Mutating a minibinder against a nucleoside diphosphate kinase regulator

The target is a nucleoside diphosphate kinase regulator from Erythrobacteraceae, possibly one domain of it. Its site combines strands, loops and short helical stretches, with both hydrophobic and charged side chains. The binder is a helical protein of 68 residues. All structures and effects reported here are computed predictions, not measurements.

Target sequence: MSNADQSRPAIHLLDSEADRIADLAYMSKAKAPQAAARLIEEIDRAQIHTSDSLPDDVVTMLSEVDFIDENSGTSRSVTLVWPSEANIDEGRLSILSLVGSGLIGMQQGSSIEWPDRSDTPHILRIEKVSQPARPATEGDNSL

Starting binder: PSEREMRRIMREIFKEVQRENPGESDEKLVEKFAERLEKLGNDDFNWILSVMTDEDLLKYLKRLVAEQ

Folding the sequences together gives this model.
């Protein structure tokens, strides 16, 4: 029985990011095997978008994501970043972390599940996705 | 616990792991640290373990110990 729930929907990736994410996943198989395996699997079935076709509420690199950990009821906010930019004190989490690898390409309103180290699954529901500030054009009213 | 108290707890646990396991690899030290942190049963610590790679966690713990 299913809608797509039993087979989760394909993630959505920007064409400008997809190759870099794939390269990173393959390079990281030894050091971050769980995240790498997840990324490789999801990339293989991802929908690839231009920036014009990507829904505004999809998690991309540098997106801010507000979510609720349904196990604890705790609300959390993070920014998804490349590994070299990770900073726990600023809420910047690496795409190679367990949570980060689960967030990339997911849409607002979706949930991700991952086992914690105690084998109890955690469910995080994405409440809001905020995209990074777009480049300002000088003298343009798009600001 | 507050962020300050969480840092104190993590620092003390990592120092204990280092003392109890002289000569162990960094990978094993992080593994033992994570096991102890998980046993506290605190959602904030479990979050930290879920959002940091082992490599970043090790770097962070080494900074915490050095700051004391």

Mutations are always in the binder. Each candidate is made from and compared with the parent, the best design so far.

The first candidate combines Trp47Phe and Leu49Asn. Trp47 lies in the third helix against target Phe67, Arg76, Val78, Val99 and Leu124, while Leu49 grazes target Arg117. With these mutations, binding is expected to decrease. Phe47 no longer reaches Val99 or Leu124, and Asn49 makes no lasting contact. Either loss could be responsible.

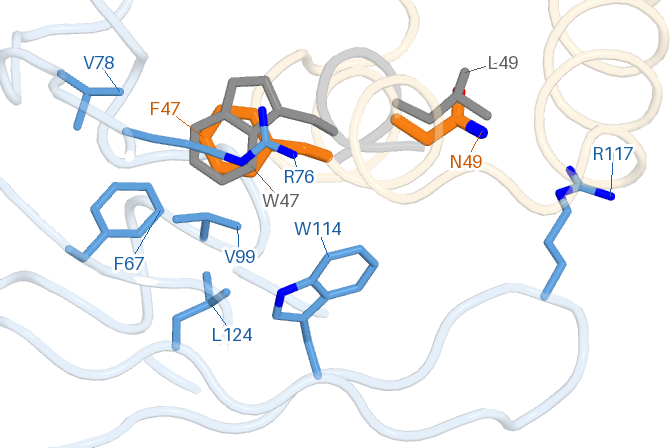
Trp47Phe and Leu49Asn near target Phe67, Arg76 and Arg117, with old side chains gray, new ones orange and target residues blue. Each close-up shows one of several predicted models, with close polar atoms joined by dashes; some don't hold up in repeat predictions, and the text doesn't count them.

Next come Ser50Tyr and Thr53Met. The backbone of Ser50 hydrogen bonds to that of target Leu98 and Val99, and Thr53, in the following loop, rests on target Leu96. Predicted affinity turns out lower. The binder cannot be placed reliably, so crowding by the larger side chains is only a guess.

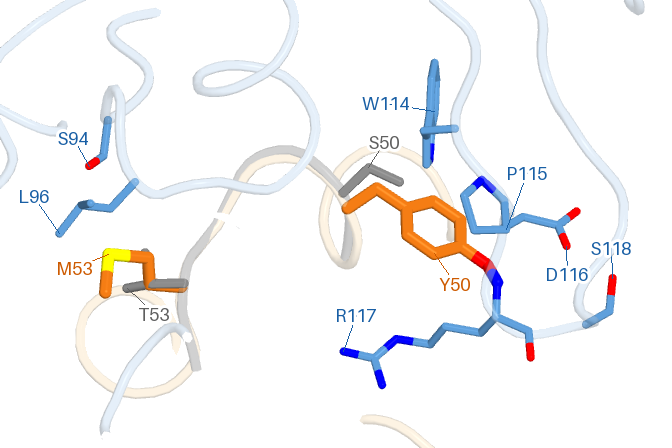
Ser50Tyr and Thr53Met with target Leu96, Trp114 and Asp116.

Ala34Gly, Asp43Gly and Asp56Gln touch three helices. Ala34 meets target Arg117, Asp43 meets Ser72, and Asp56 brushes Pro83, Ala86 and Ser94. Modelled binding falls sharply. The binder's position is again uncertain, and the flexible glycines may loosen its helices.

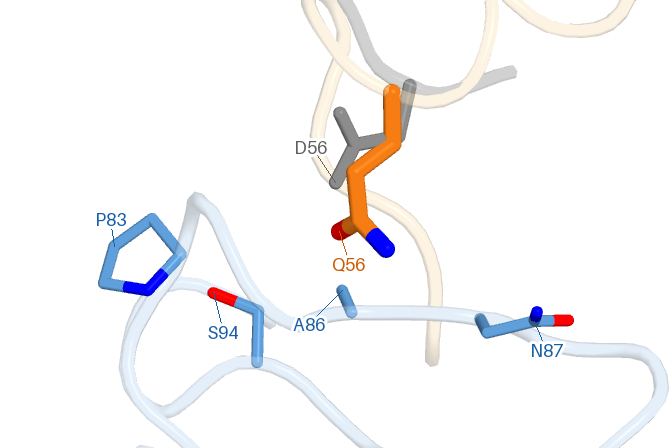
Asp56Gln beside target Pro83, Ala86 and Ser94.

Glu38Ala is paired with Val51Glu. Glu38 leans on target Arg117, and Val51 on Leu93 and Val99. Predicted association seems to deteriorate. Ala38 only skims target Ser118, and Glu51 gains a salt bridge to Arg76 but leaves Val99. A charge among hydrophobic residues may cost more than the bridge returns.

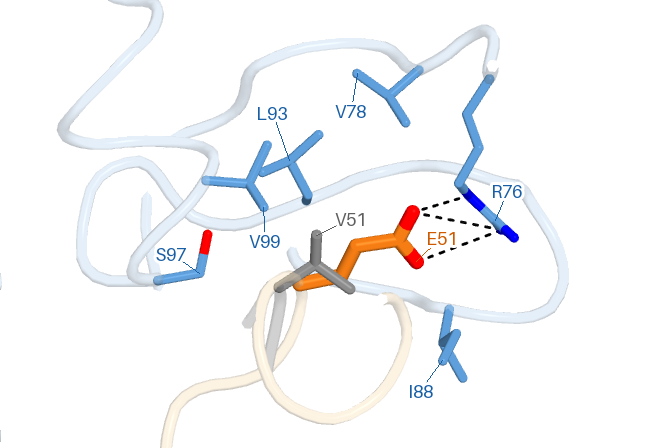
Val51Glu among target Arg76, Leu93 and Val99.

Asn46Thr and Ser50Gly both lie in the third helix, where Asn46 has no regular partner and Ser50 bonds to the target backbone. The modelled variant is a much stronger binder and becomes the parent. Thr46 meets target Asp116, Gly50 keeps the backbone bonds, Trp47 trades target Val78 for Trp114, and Thr53 reaches Ser97. Having no side chain at 50 plausibly lets the helix settle closer, though Thr46 may share the credit.

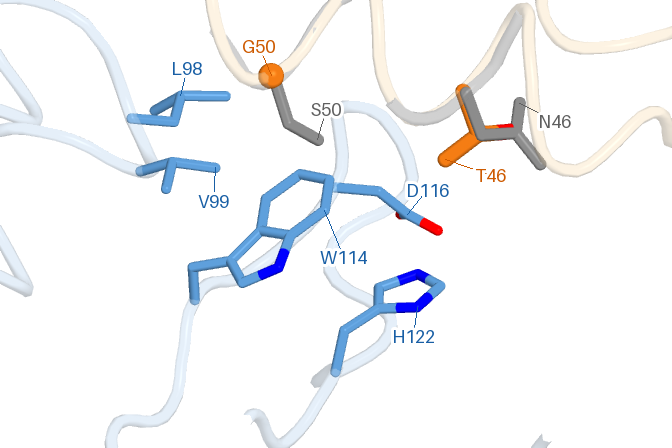
Ser50Gly and Asn46Thr with target Leu98, Val99 and Asp116.

The next candidate carries Glu38Lys, Gly50Met and Val51Leu. In the parent, Glu38 sits near the like charge of target Asp116, Gly50 bonds to Leu98 and Val99, and Val51 touches Leu93 and Val99. Binding is expected to decrease greatly. Met50 adds contacts with target Val99, Asp116 and His122, and Leu51 with Ile88, but Trp47 loses Trp114. Lys38 lies against the similarly charged Arg117, which Ala34 no longer touches. Added bulk and repulsion may both contribute.

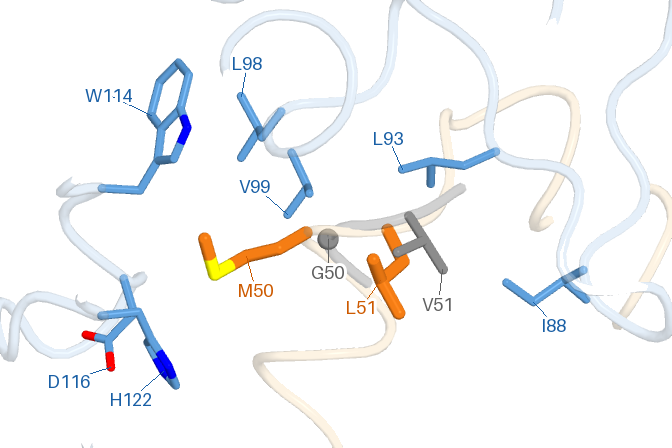
Gly50Met and Val51Leu with target Ile88, Leu93, Val99 and His122.

Thr46Ile and Met52Tyr replace residues touching target Asp116 and Ile88, respectively. Predicted affinity turns out far lower. Both contacts survive, Tyr52 adds target Leu93, and polar bonds appear elsewhere, but Gly50 loses its backbone bonds and Trp47 leaves Val99. The larger residues seem to shift the helix out of register.

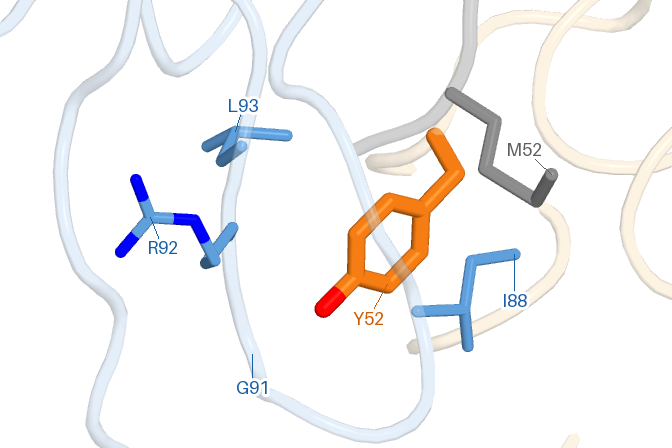
Met52Tyr beside target Ile88 and Leu93.

Trp47Phe returns, now with Val51Ala and Glu55Asp. Trp47 touches target Phe67, Arg76, Val99, Trp114 and Leu124, Val51 touches Leu93 and Val99, and Glu55 forms a salt bridge with Lys31. Modelled binding rises, and this becomes the parent. Phe47 retains Phe67, Arg76 and Val99, Ala51 retains Leu93, and Asp55 keeps the bridge. Smaller side chains may seat the helix more comfortably. Since Phe47 was also in the first candidate, which lost ground, its value may depend on its neighbours.

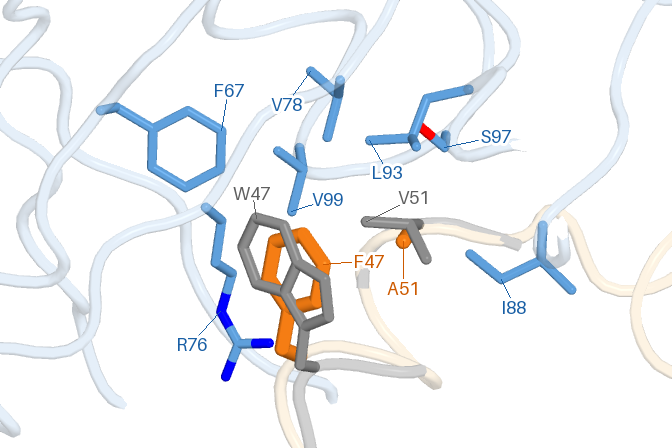
Trp47Phe and Val51Ala with target Phe67, Arg76, Leu93 and Val99.

Gly50Ala puts a methyl group beside the backbone bonds to target Leu98 and Val99, while Lys62Arg changes a residue with no stable target contact. Predicted association seems to deteriorate. The bonds persist, Ala50 presses on Leu98, and Arg62 remains unengaged. Even a methyl may be too much here, although Arg62 cannot be excluded as the cause.

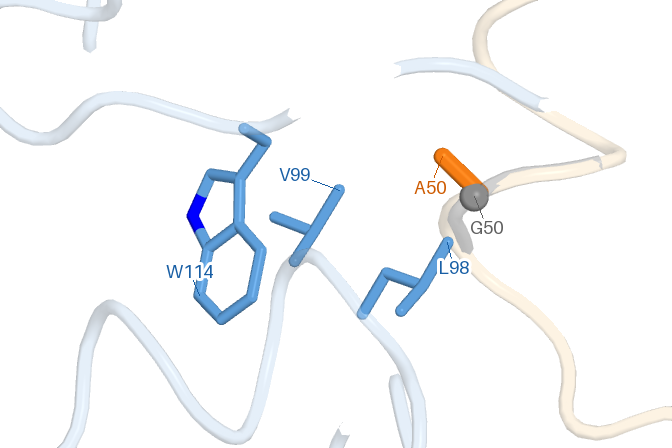
Gly50Ala beside target Leu98, Val99 and Trp114.

Phe47Trp and Gly50Ser restore starting residues, replacing the ring on target Phe67, Arg76 and Val99 and the glycine bonded to the target backbone. The modelled variant is a much weaker binder. Trp47 adds target Val78 and Leu93, and Ser50 keeps the bonds. The contacts do not explain the drop, but it fits a preference for little bulk on this face.

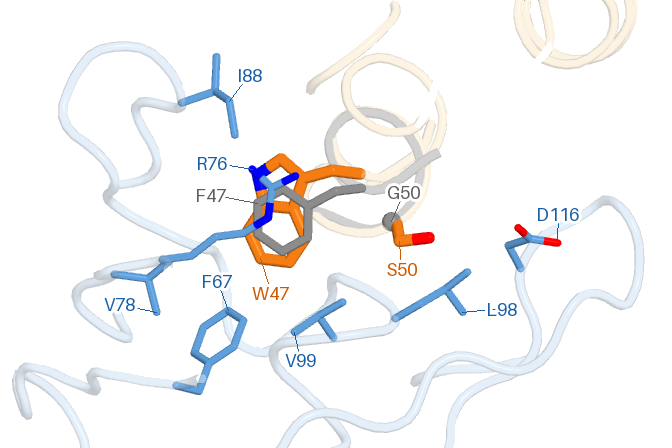
Phe47Trp and Gly50Ser with target Phe67, Val78, Leu98 and Val99.

Glu38Phe, Leu49Lys and Gly50Lys follow. Glu38 lies against target Asp116, Leu49 against Arg117, and Gly50 along Leu98 and Val99. Binding is expected to decrease steeply. Lys50 forms a salt bridge with Asp116 and Phe38 meets Arg117, but Lys49, Ala34 and Asp54 all lose hold of that arginine. The new bridge apparently cannot offset this disruption and the bulk at 50.

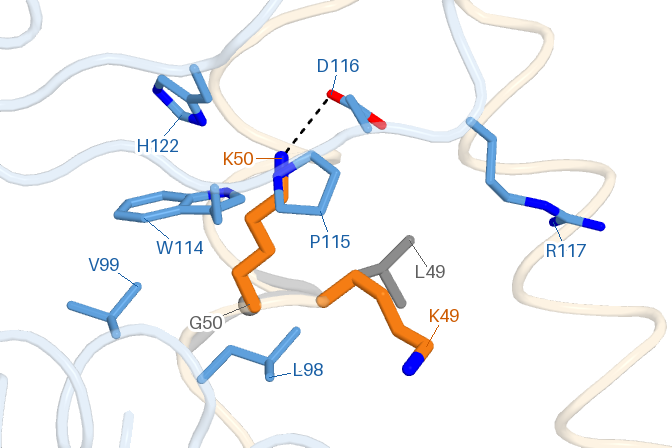
Gly50Lys and Leu49Lys with target Leu98, Asp116, Arg117 and His122.

Glu38Lys, Ala51Val and Thr53Ser alter residues touching target Asp116, Leu93 and Leu96, respectively. Predicted affinity turns out far lower. Val51 regains target Val99, but Ser53 leaves Leu96 and only brushes Ser97. Lys38 again meets Arg117 while Ala34 loses it. Charge repulsion and the missing threonine methyl are both plausible causes.

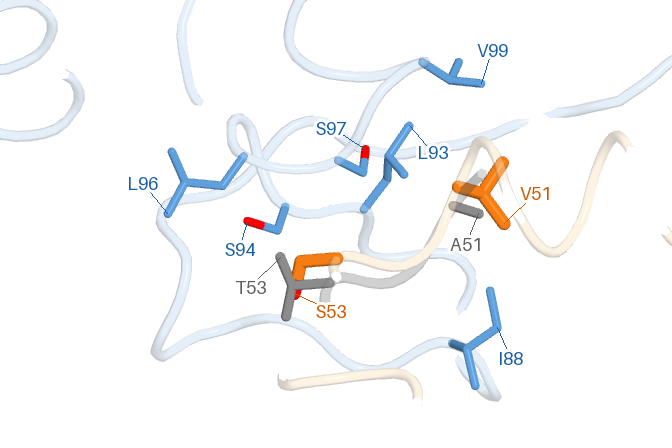
Ala51Val and Thr53Ser with target Leu93, Leu96, Ser97 and Val99.

Ala34Trp, Gly50Ile and Asp56Thr change the contact with target Arg117, the backbone approach to Leu98 and Val99, and a light touch near Pro83. Modelled binding falls sharply. No dependable arrangement emerges, though a branched side chain at 50 would plausibly obstruct the helix.

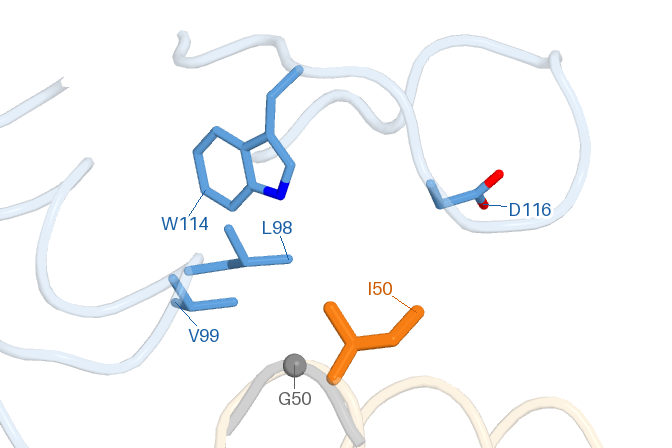
Gly50Ile with target Leu98, Val99, Trp114 and Asp116.

Pro1Met comes with Ala34Val and Glu38Met. Pro1 has no steady partner, Ala34 touches target Arg117, and Glu38 still crowds the negative Asp116. Predicted association seems to improve, making this the parent. Met1 stays free, Val34 keeps Arg117, and Met38 spans Asp116 and Arg117. The backbones of Leu49 and Met52 now hydrogen bond to that arginine. Removing the repulsion while covering the arginine's aliphatic stem probably helps, but the mutations are not tested separately.

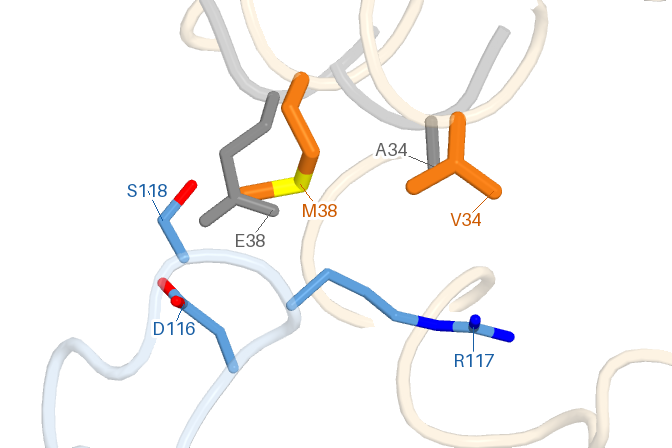
Glu38Met and Ala34Val with target Asp116, Arg117 and Ser118.

Leu49Arg, Thr53Asn and Asp55Gln replace the residues bonded to target Arg117, resting on Leu96 and Ser97, and bridging to Lys31. The modelled variant is a much weaker binder. Arg49 brings positive charge beside Arg117, Asn53 leaves its partners, and neutral Gln55 touches Lys31 without a salt bridge. Met38, Thr46 and Ala51 also lose contacts, so the damage is probably shared.

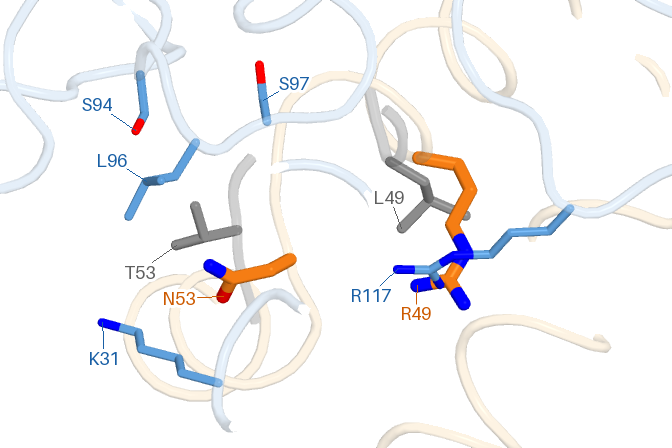
Thr53Asn and Leu49Arg with target Lys31, Leu96, Ser97 and Arg117.

Phe47His is combined with Asp54Phe and Asp56Tyr. Phe47 rests on target Phe67, Arg76 and Val99, Asp54 forms a salt bridge with Arg117, and Asp56 skims Pro83, Ala86 and Ser94. Binding is expected to decrease greatly. The complex is too uncertain to read, but a more polar ring at 47 and the removal of the charge at 54 are reasonable suspects.

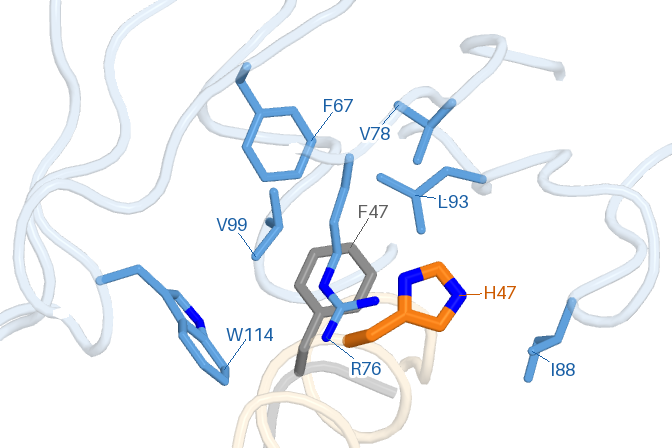
Phe47His among target Phe67, Arg76 and Val99.

The best design overall carries Pro1Met, Ala34Val, Glu38Met, Asn46Thr, Trp47Phe, Ser50Gly, Val51Ala and Glu55Asp. It is predicted to bind far better than the starting design, with a confidently modelled interface.

Final binder: MSEREMRRIMREIFKEVQRENPGESDEKLVEKFVERLMKLGNDDFTFILGAMTDDDLLKYLKRLVAEQ

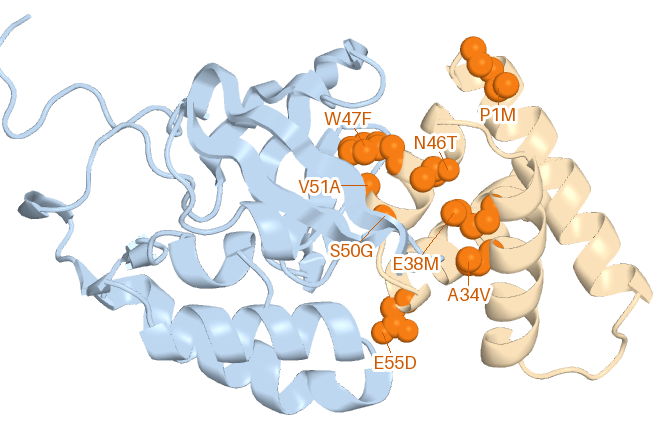
The final complex, with the target pale blue, the binder pale orange and side chains that differ from the start as orange spheres.

The predictions favor a third helix that fits closely against this target, though each preference is inferred from mutations made in groups. The clearest is glycine at binder position 50, with its backbone bonded to target Leu98 and Val99. Around it, they favor phenylalanine at 47 against target Phe67, Arg76 and Val99, alanine at 51 against Leu93, methionine at 52 against Ile88, and threonines at 46 and 53 against Asp116 and Leu96.

Target Arg117 is best served by uncharged, hydrophobic residues at binder positions 34, 38 and 49, together with a salt bridge from Asp54. Binder Asp44 and Asp55 pair with target Arg76 and Lys31, while binder Arg7 and Arg63 pair with Asp89. The predictions argue against any side chain at 50, bulk or charge at 51, and positive charge at 38 or 49. Extra contacts are a poor guide here, since they often accompany weaker predicted binding.